Q: What is the target, and where does the binder sit? These are the starting sequences.

Target: MIEIKKSRYGRGIFATRTIQKGEMIHQAPVIVCPGDQYRKLKNTVLRNYYFNWGKNYDHVAIALGYGSLFNHSYSPNAMFENNLKEETVDFVALKTIKAGEEIFVNYNGDPDDKGPLWFDVW

Nanobody: EVQLVESGGGLVQPGRSLTLSCAASGFTVSDYVVGWYRQAPGKQRELVAAIYGGATHYADSVKGRFTISRDNAKNSIYLQMNSLRPEDTALYYCAARLPVPKSQRYWGQGTQVTVSS

Folding the sequences together gives this model.
């Protein structure tokens, strides 16, 4: 369904076939950390890959599989959702995605959130 | 449970000042990126000001007129709005997020600011 290919700023996730609106693209297992642990890792490459996590968004998580390799767009074709029960980040298509197209999510979580990304301001 | 409660909105004349307050609970404001957004009717919500650690950021349209501040003891943030203009009329939201790349914002319910003669 998906593959890793070269993207504008490194690697990205691309569709290998047509993916329909609402289709589950990927369920990425996560490693969950308490929120304060990201401060111990802030000077590592991992700082670029964290998701917020938990019922109150007070933890962080690293997505495994393909989950950490999706790139950002303010006009995404997919979204991610935290699945606390399964301990996964679930990626779902927002619209039909053609074979060969890159799959983007809005890093703000909400596909319609046009606010700046954390690293764009700080 | 995370909550953000805005207050201090109202109707004011152009050129006047207003202070918005946001009381946070369920998290410590000094650990988060916190700030103010606004949305005028028919417009997208836009960043007004944000604070994290010792650093602040302002939208160009409000620089020199608005000041964001944080009171860690009261777990609150404030927006001092001076020299208000009709174009500042909007619903103002307090927002918070973890300082990590993929994170959703918590939003307050908003407080209306109307600048009119």
């Amino acid at each position: 369904m998906i593959e890793i290919k070269k993207s504008r700023y490194g690697r990205g996730i691309f569709a290998t076939r047509t993916i329909q609106k609402g289709e589950m693209i990927h369920q990425a297992p996560v490693i969950v950390c308490p929120g304060d642990q990201y401060r111990k890792l802030k000077n590592t490459v991992l700082r670029n890959y964290y998701f917020n996590w938990g019922k109150n968004y007070d933890h962080v998580a690293i997505a495994l599989g393909y989950g950490s390799l999706f790139n950002h767009s303010y006009s995404p074709n997919a979204m991610f959702e935290n699945n606390l029960k399964e301990e996964t980040v679930d990626f779902v298509a927002l619209k039909t995605i053609k074979a060969g197209e890159e799959i983007f999510v809005n890093y703000n979580g909400d596909p319609d959130d046009k606010g700046p990304l954390w690293f764009d301001v700080w | 449970e995370v909550q953000l409660v805005e207050s201090g909105g109202g109707l004011v004349q152009p050129g006047r000042s207003l202070t918005l307050s946001c009381a946070a609970s369920g998290f410590t404001v000094s650990d988060y990126v916190v700030g103010w957004y606004r949305q005028a009717p028919g417009k997208q919500r836009e960043l007004v000001a944000a604070i994290y650690g010792g650093a602040t950021h302002y939208a160009d349209s409000v620089k020199g007129r608005f000041t964001i501040s944080r009171d860690n003891a009261k777990n609150s943030i404030y927006l001092q709005m001076n020299s208000l203009r009709p174009e500042d009329t909007a619903l103002y939201y307090c927002a918070a997020r973890l300082p990590v790349p993929k994170s959703q914002r918590y939003w307050g319910q908003g407080t209306q600011v109307t600048v009119s003669s």

A: The target is a SET domain-containing protein, or possibly one domain of it. The nanobody's CDR3 loop lies along target residues Y49 to N52 and Y107, while CDR1 and CDR2 meet target W118 and W122. Numbering runs sequentially along each chain, without an antibody scheme. Every structure and binding outcome here is a computed prediction rather than a measurement.

Q: What does K102->L do in the binder's CDR3?

A: It scores far below the starting design, which remains the running best. K102 hydrogen-bonds to the backbone of target Y49 and lies against target F51, F80 and Y107. With leucine, no reliable binding pose emerges, suggesting that this aromatic pocket needs a long side chain with a polar tip.

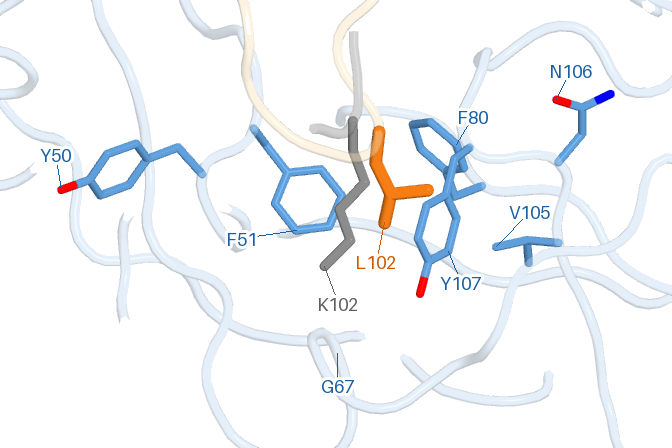
K102->L beside target Y50, F51, F80 and Y107, with the old side chain gray, the new one orange and target residues blue. Dashes in these pictures mark polar contacts in a single prediction; a bond that most other predictions lack is treated as absent in the text.

Q: And K102->R?

A: This design is predicted to bind more tightly and becomes the running best. Arginine keeps the bond to target Y49 and the backbone pairing with Y50 and N52, and adds hydrogen bonds to target Y107 and the S68 backbone. Its broad guanidinium group probably reaches more partners than lysine's amine.

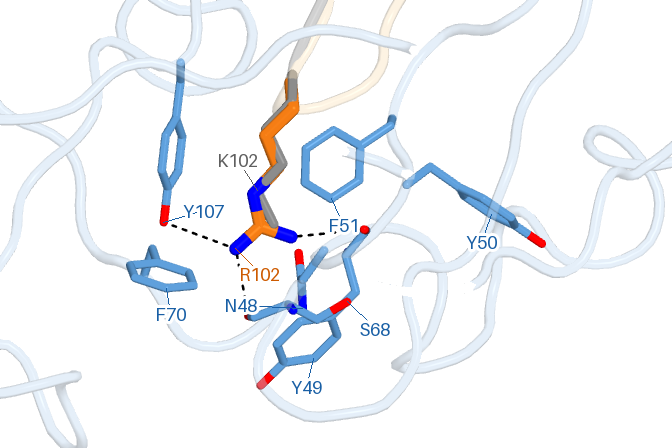
K102->R among target Y49, Y50, F51, S68 and Y107.

Q: With R102 in place, what about Y32->D in CDR1?

A: It is predicted to destabilize the complex greatly. The tyrosine only grazes target Y57 and D58, and aspartate makes no lasting contact. Repulsion from D58 is possible, but the contacts do not explain so large a drop.

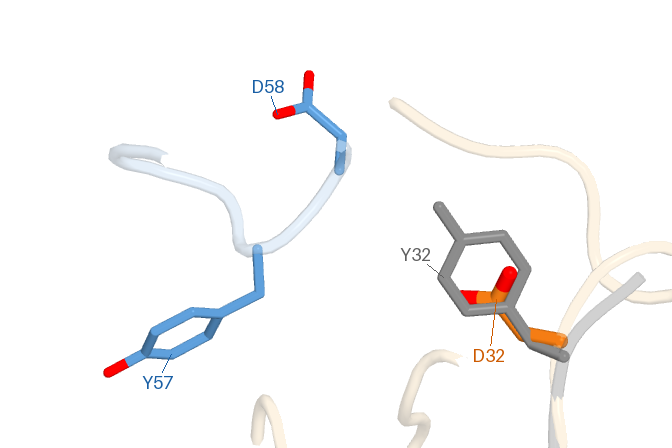
Y32->D near target Y57 and D58.

Q: How do I51->Y, P101->T, R102->Y and R105->F fare together?

A: They score far below the running best, with no dependable pose. Binder I51 hardly meets the target, but the other edits remove the proline resting on target Y50 and F119, the arginine in the pocket, and a salt bridge to target D113. No single edit can be blamed.

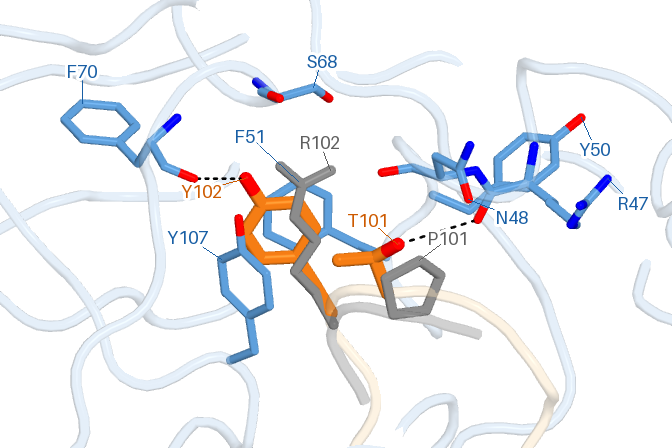
R102->Y and P101->T with target R47, N48, Y50, S68 and Y107.

Q: What comes of D31->Q in CDR1?

A: It scores about level with the running best and is not kept. The salt bridge to target R39 gives way to faint contact with Y38 and R39, so that charge pair seems dispensable.

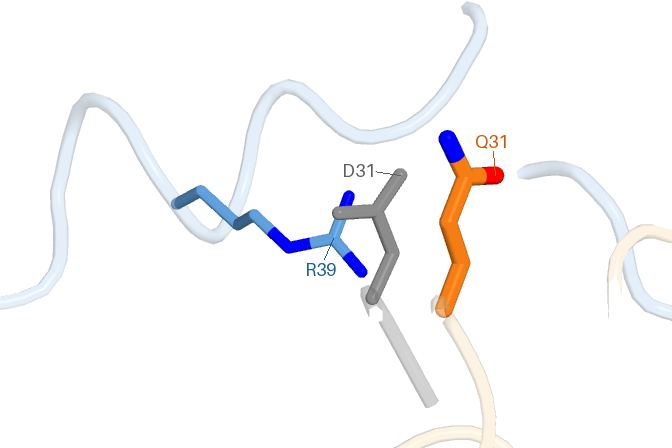
D31->Q beside target R39.

Q: And Y52->L in CDR2?

A: Predicted binding is essentially unchanged, and the running best stands. Leucine rests against target W118 and W122 as tyrosine does, which suggests that nonpolar bulk is enough here, with or without a ring.

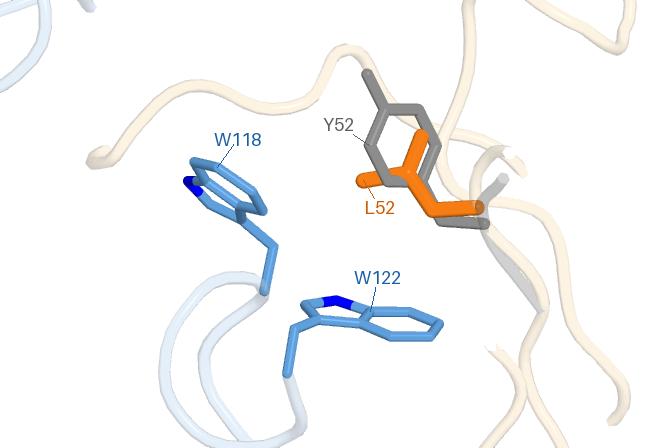
Y52->L with target W118 and W122.

Q: What about Y52->W, T56->I, R97->F and R102->L in one design?

A: It is predicted to bind much more weakly and cannot be placed with confidence. The CDR2 edits alter residues next to target W122, while the CDR3 edits remove arginines that hydrogen-bond to target N108 and the pocket. R102->L is similarly damaging alone in the starting design, so it may be sufficient explanation.

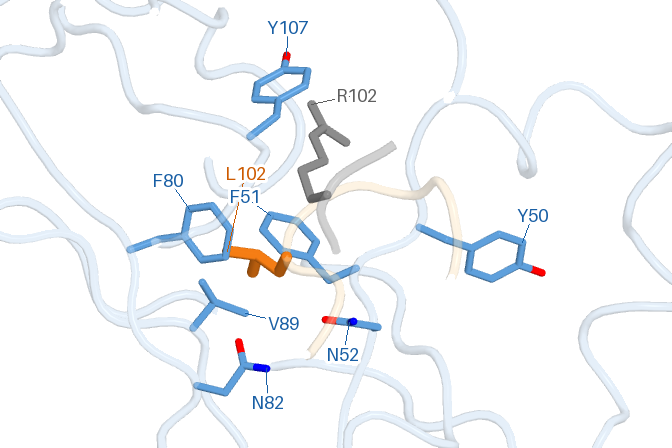
R102->L laid onto the earlier design's pose, with target Y50, F51, F80 and Y107.

Q: How does R102->W fare alone?

A: It scores far below the running best, and its pose is uncertain. Tryptophan might seem to suit aromatic neighbors, but its rigid ring probably cannot reproduce arginine's hydrogen bonds to the backbone of target Y49 and S68.

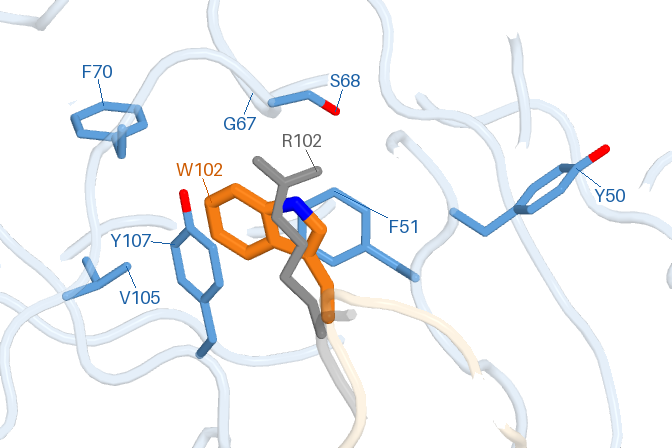
R102->W among target Y50, F51, S68, F70 and Y107.

Q: What follows from R97->F, L98->N, V100->F and R102->Y, all in CDR3?

A: The set is predicted to destabilize the complex severely, leaving no trustworthy pose. In the running best, L98 touches target Y38, D58 and H59, and V100 touches target Y50 and N52. Both change along with two hydrogen-bonding arginines, so losing R102 is a likely cause but not an isolated one.

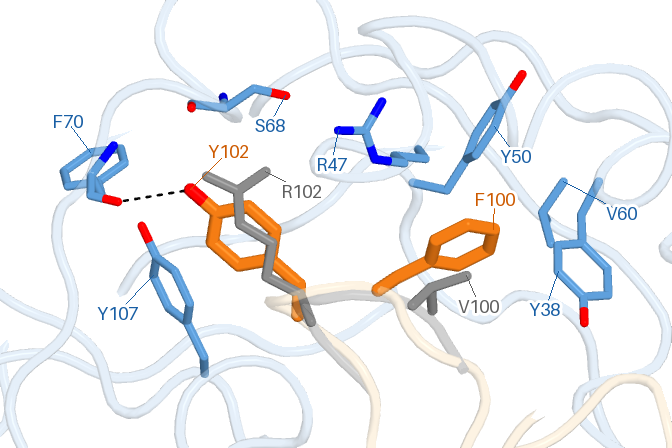
R102->Y and V100->F with target Y38, Y50, S68 and Y107.

Q: And Q104->Y, further along that loop?

A: It scores on a par with the running best and is set aside. Tyrosine trades a hydrogen bond to target Y57 for one to the F80 backbone, and adds packing against F80. Nearby contacts also shift, and the gains and losses appear to cancel.

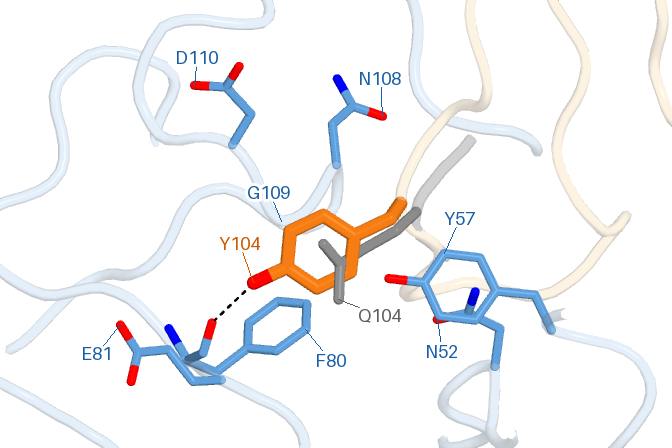
Q104->Y near target N52, Y57, F80 and G109.

Q: What do S30->R, Y32->R, V100->I and R105->F do together?

A: This design is predicted to bind more weakly. The new CDR1 arginines find little to touch, though I100 adds contact with target Y38 and F51. F105 loses the salt bridge to target D113 and the bond to the P116 backbone, a plausible cost that cannot be separated from the other edits.

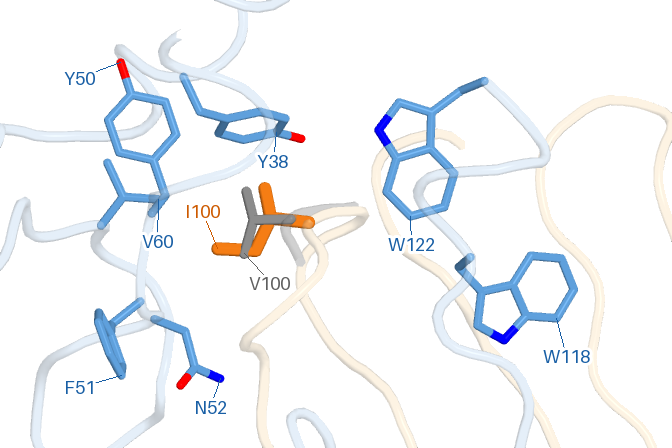
V100->I among target Y38, Y50, F51 and N52.

Q: What about L98->V in CDR3?

A: It scores below the running best. Valine keeps target Y38 and picks up N52, but no longer reaches D58 and H59, and binder Q104 loses contact with target G109. The shorter, beta-branched side chain may fit this stretch of the loop less well.

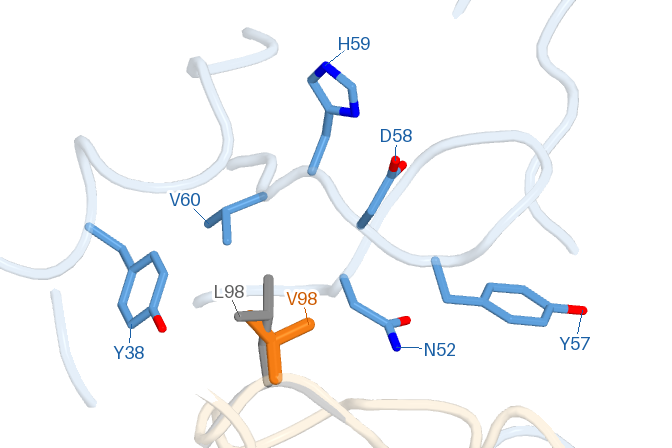
L98->V with target Y38, N52, D58 and H59.

Q: And D31->E, L98->Q, P101->L and S103->N combined?

A: Predicted binding is far weaker, with no credible pose even though R102 remains. That arginine's neighbors both change: P101, which sits against target N48, Y50 and F119, and S103, which pairs with the backbone of target Y107. The loop may lose its shape, although the individual effects are unknown.

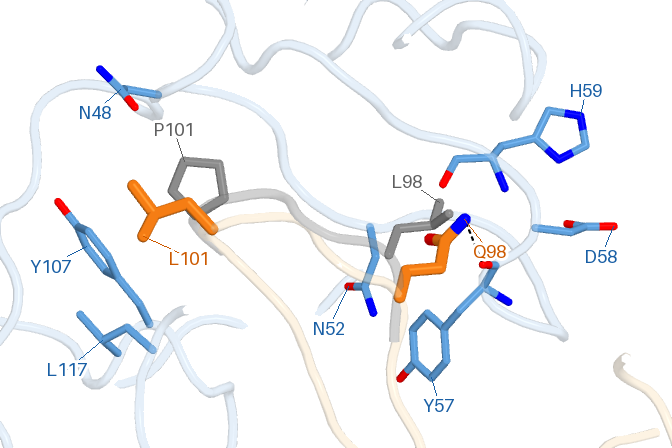
P101->L and L98->Q with target N48, N52, D58 and H59.

Q: What does H57->W do in CDR2?

A: It is predicted to stabilize the complex, and joins R102 in the running best. Histidine touches target V121 and W122, whereas tryptophan spans P116 and W122, probably covering more nonpolar surface. Framework residues Y37 and Q44 also gain hydrogen bonds to target D113 and D112, while binder R97 loses its bonds to target N108 and P116, so the benefit may not be purely local.

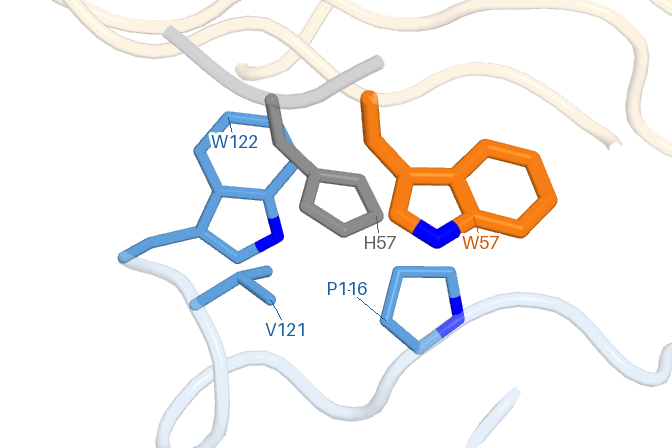
H57->W beside target P116, V121 and W122.

Q: From there, how about Y52->L, L98->R, R102->K and R105->Y?

A: The design scores far below the running best. R98 gains hydrogen bonds to the backbone of target Y57 and D58, but K102 gives up those to target S68 and Y107, and Y105 loses the links to target N108 and D113. Since Y52->L alone is neutral and lysine trails arginine at 102 in earlier designs, the CDR3 edits are the likelier cause.

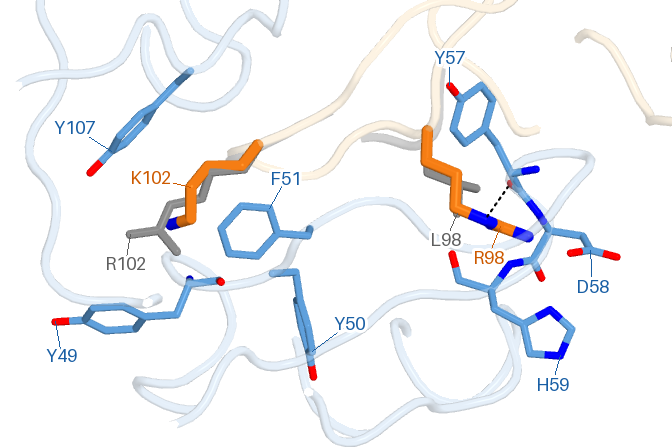
R102->K and L98->R with target Y49, Y57, D58 and Y107.

Q: What about A50->M, Y52->L, R105->K and Y106->L?

A: This design is predicted to bind more tightly, and all four edits pass into the running best. In CDR2, M50 and L52 each touch target W118 and W122, where their predecessors touch only W122. In CDR3, K105 keeps the salt bridge to target D113 and adds one to D110, while L106 gives up contact with target N56. Fuller packing and the extra charge pair may both help, but neither is isolated.

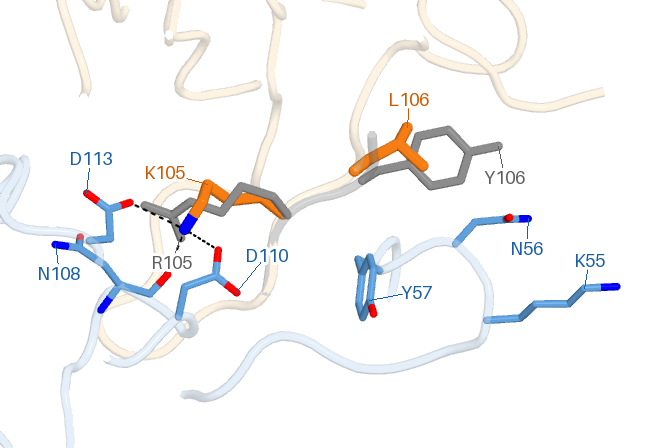
R105->K and Y106->L with target N56, Y57, N108, D110 and D113.

Q: And T56->W in CDR2?

A: Predicted stability is about the same, so threonine stays. Either residue hydrogen-bonds to target W122 through its own backbone, which may be why the side chain matters little.

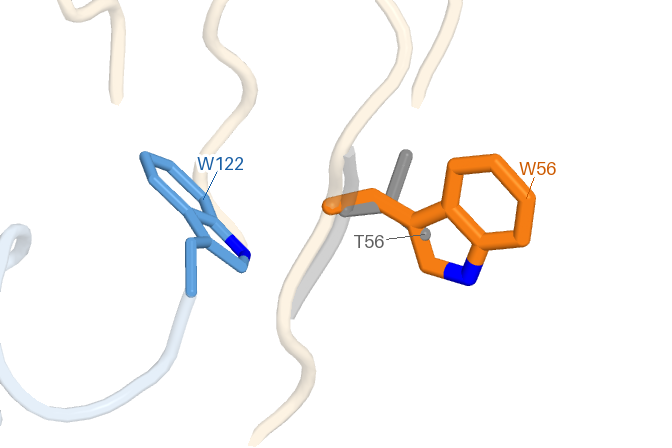
T56->W beside target W122.

Q: Which design is best overall?

A: It is the one carrying A50->M, Y52->L, H57->W, K102->R, R105->K and Y106->L. It scores far above the start, and its interface is predicted with confidence.

Its sequence is: EVQLVESGGGLVQPGRSLTLSCAASGFTVSDYVVGWYRQAPGKQRELVAMILGGATWYADSVKGRFTISRDNAKNSIYLQMNSLRPEDTALYYCAARLPVPRSQKLWGQGTQVTVSS

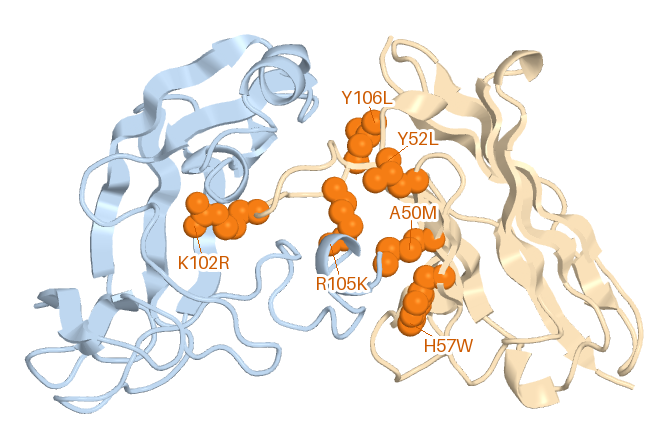
The whole final complex, with the target pale blue, the binder pale orange and side chains that differ from the start as orange spheres.

Q: What does this target want from a binder?

A: Above all, the predictions favor arginine at binder position 102, lying among target aromatics and hydrogen-bonding to the backbone of target Y49 and S68. Around it, they favor a CDR3 that pairs backbone to backbone with target Y50, N52 and Y107, with leucine preferred to valine at 98. Keeping P101, and a positive charge at 105 facing target D110 and D113, also looks useful, though that evidence comes from combined edits.

On the patch formed by target P116, W118 and W122, they favor nonpolar CDR2 side chains: tryptophan at 57 and, as part of a group, methionine at 50 and leucine at 52. Binder positions 31, 56 and 104 tolerate the single edits tried. The predictions argue against leucine or aromatic rings at 102 and aspartate at 32, and more tentatively against aromatic rings at 105.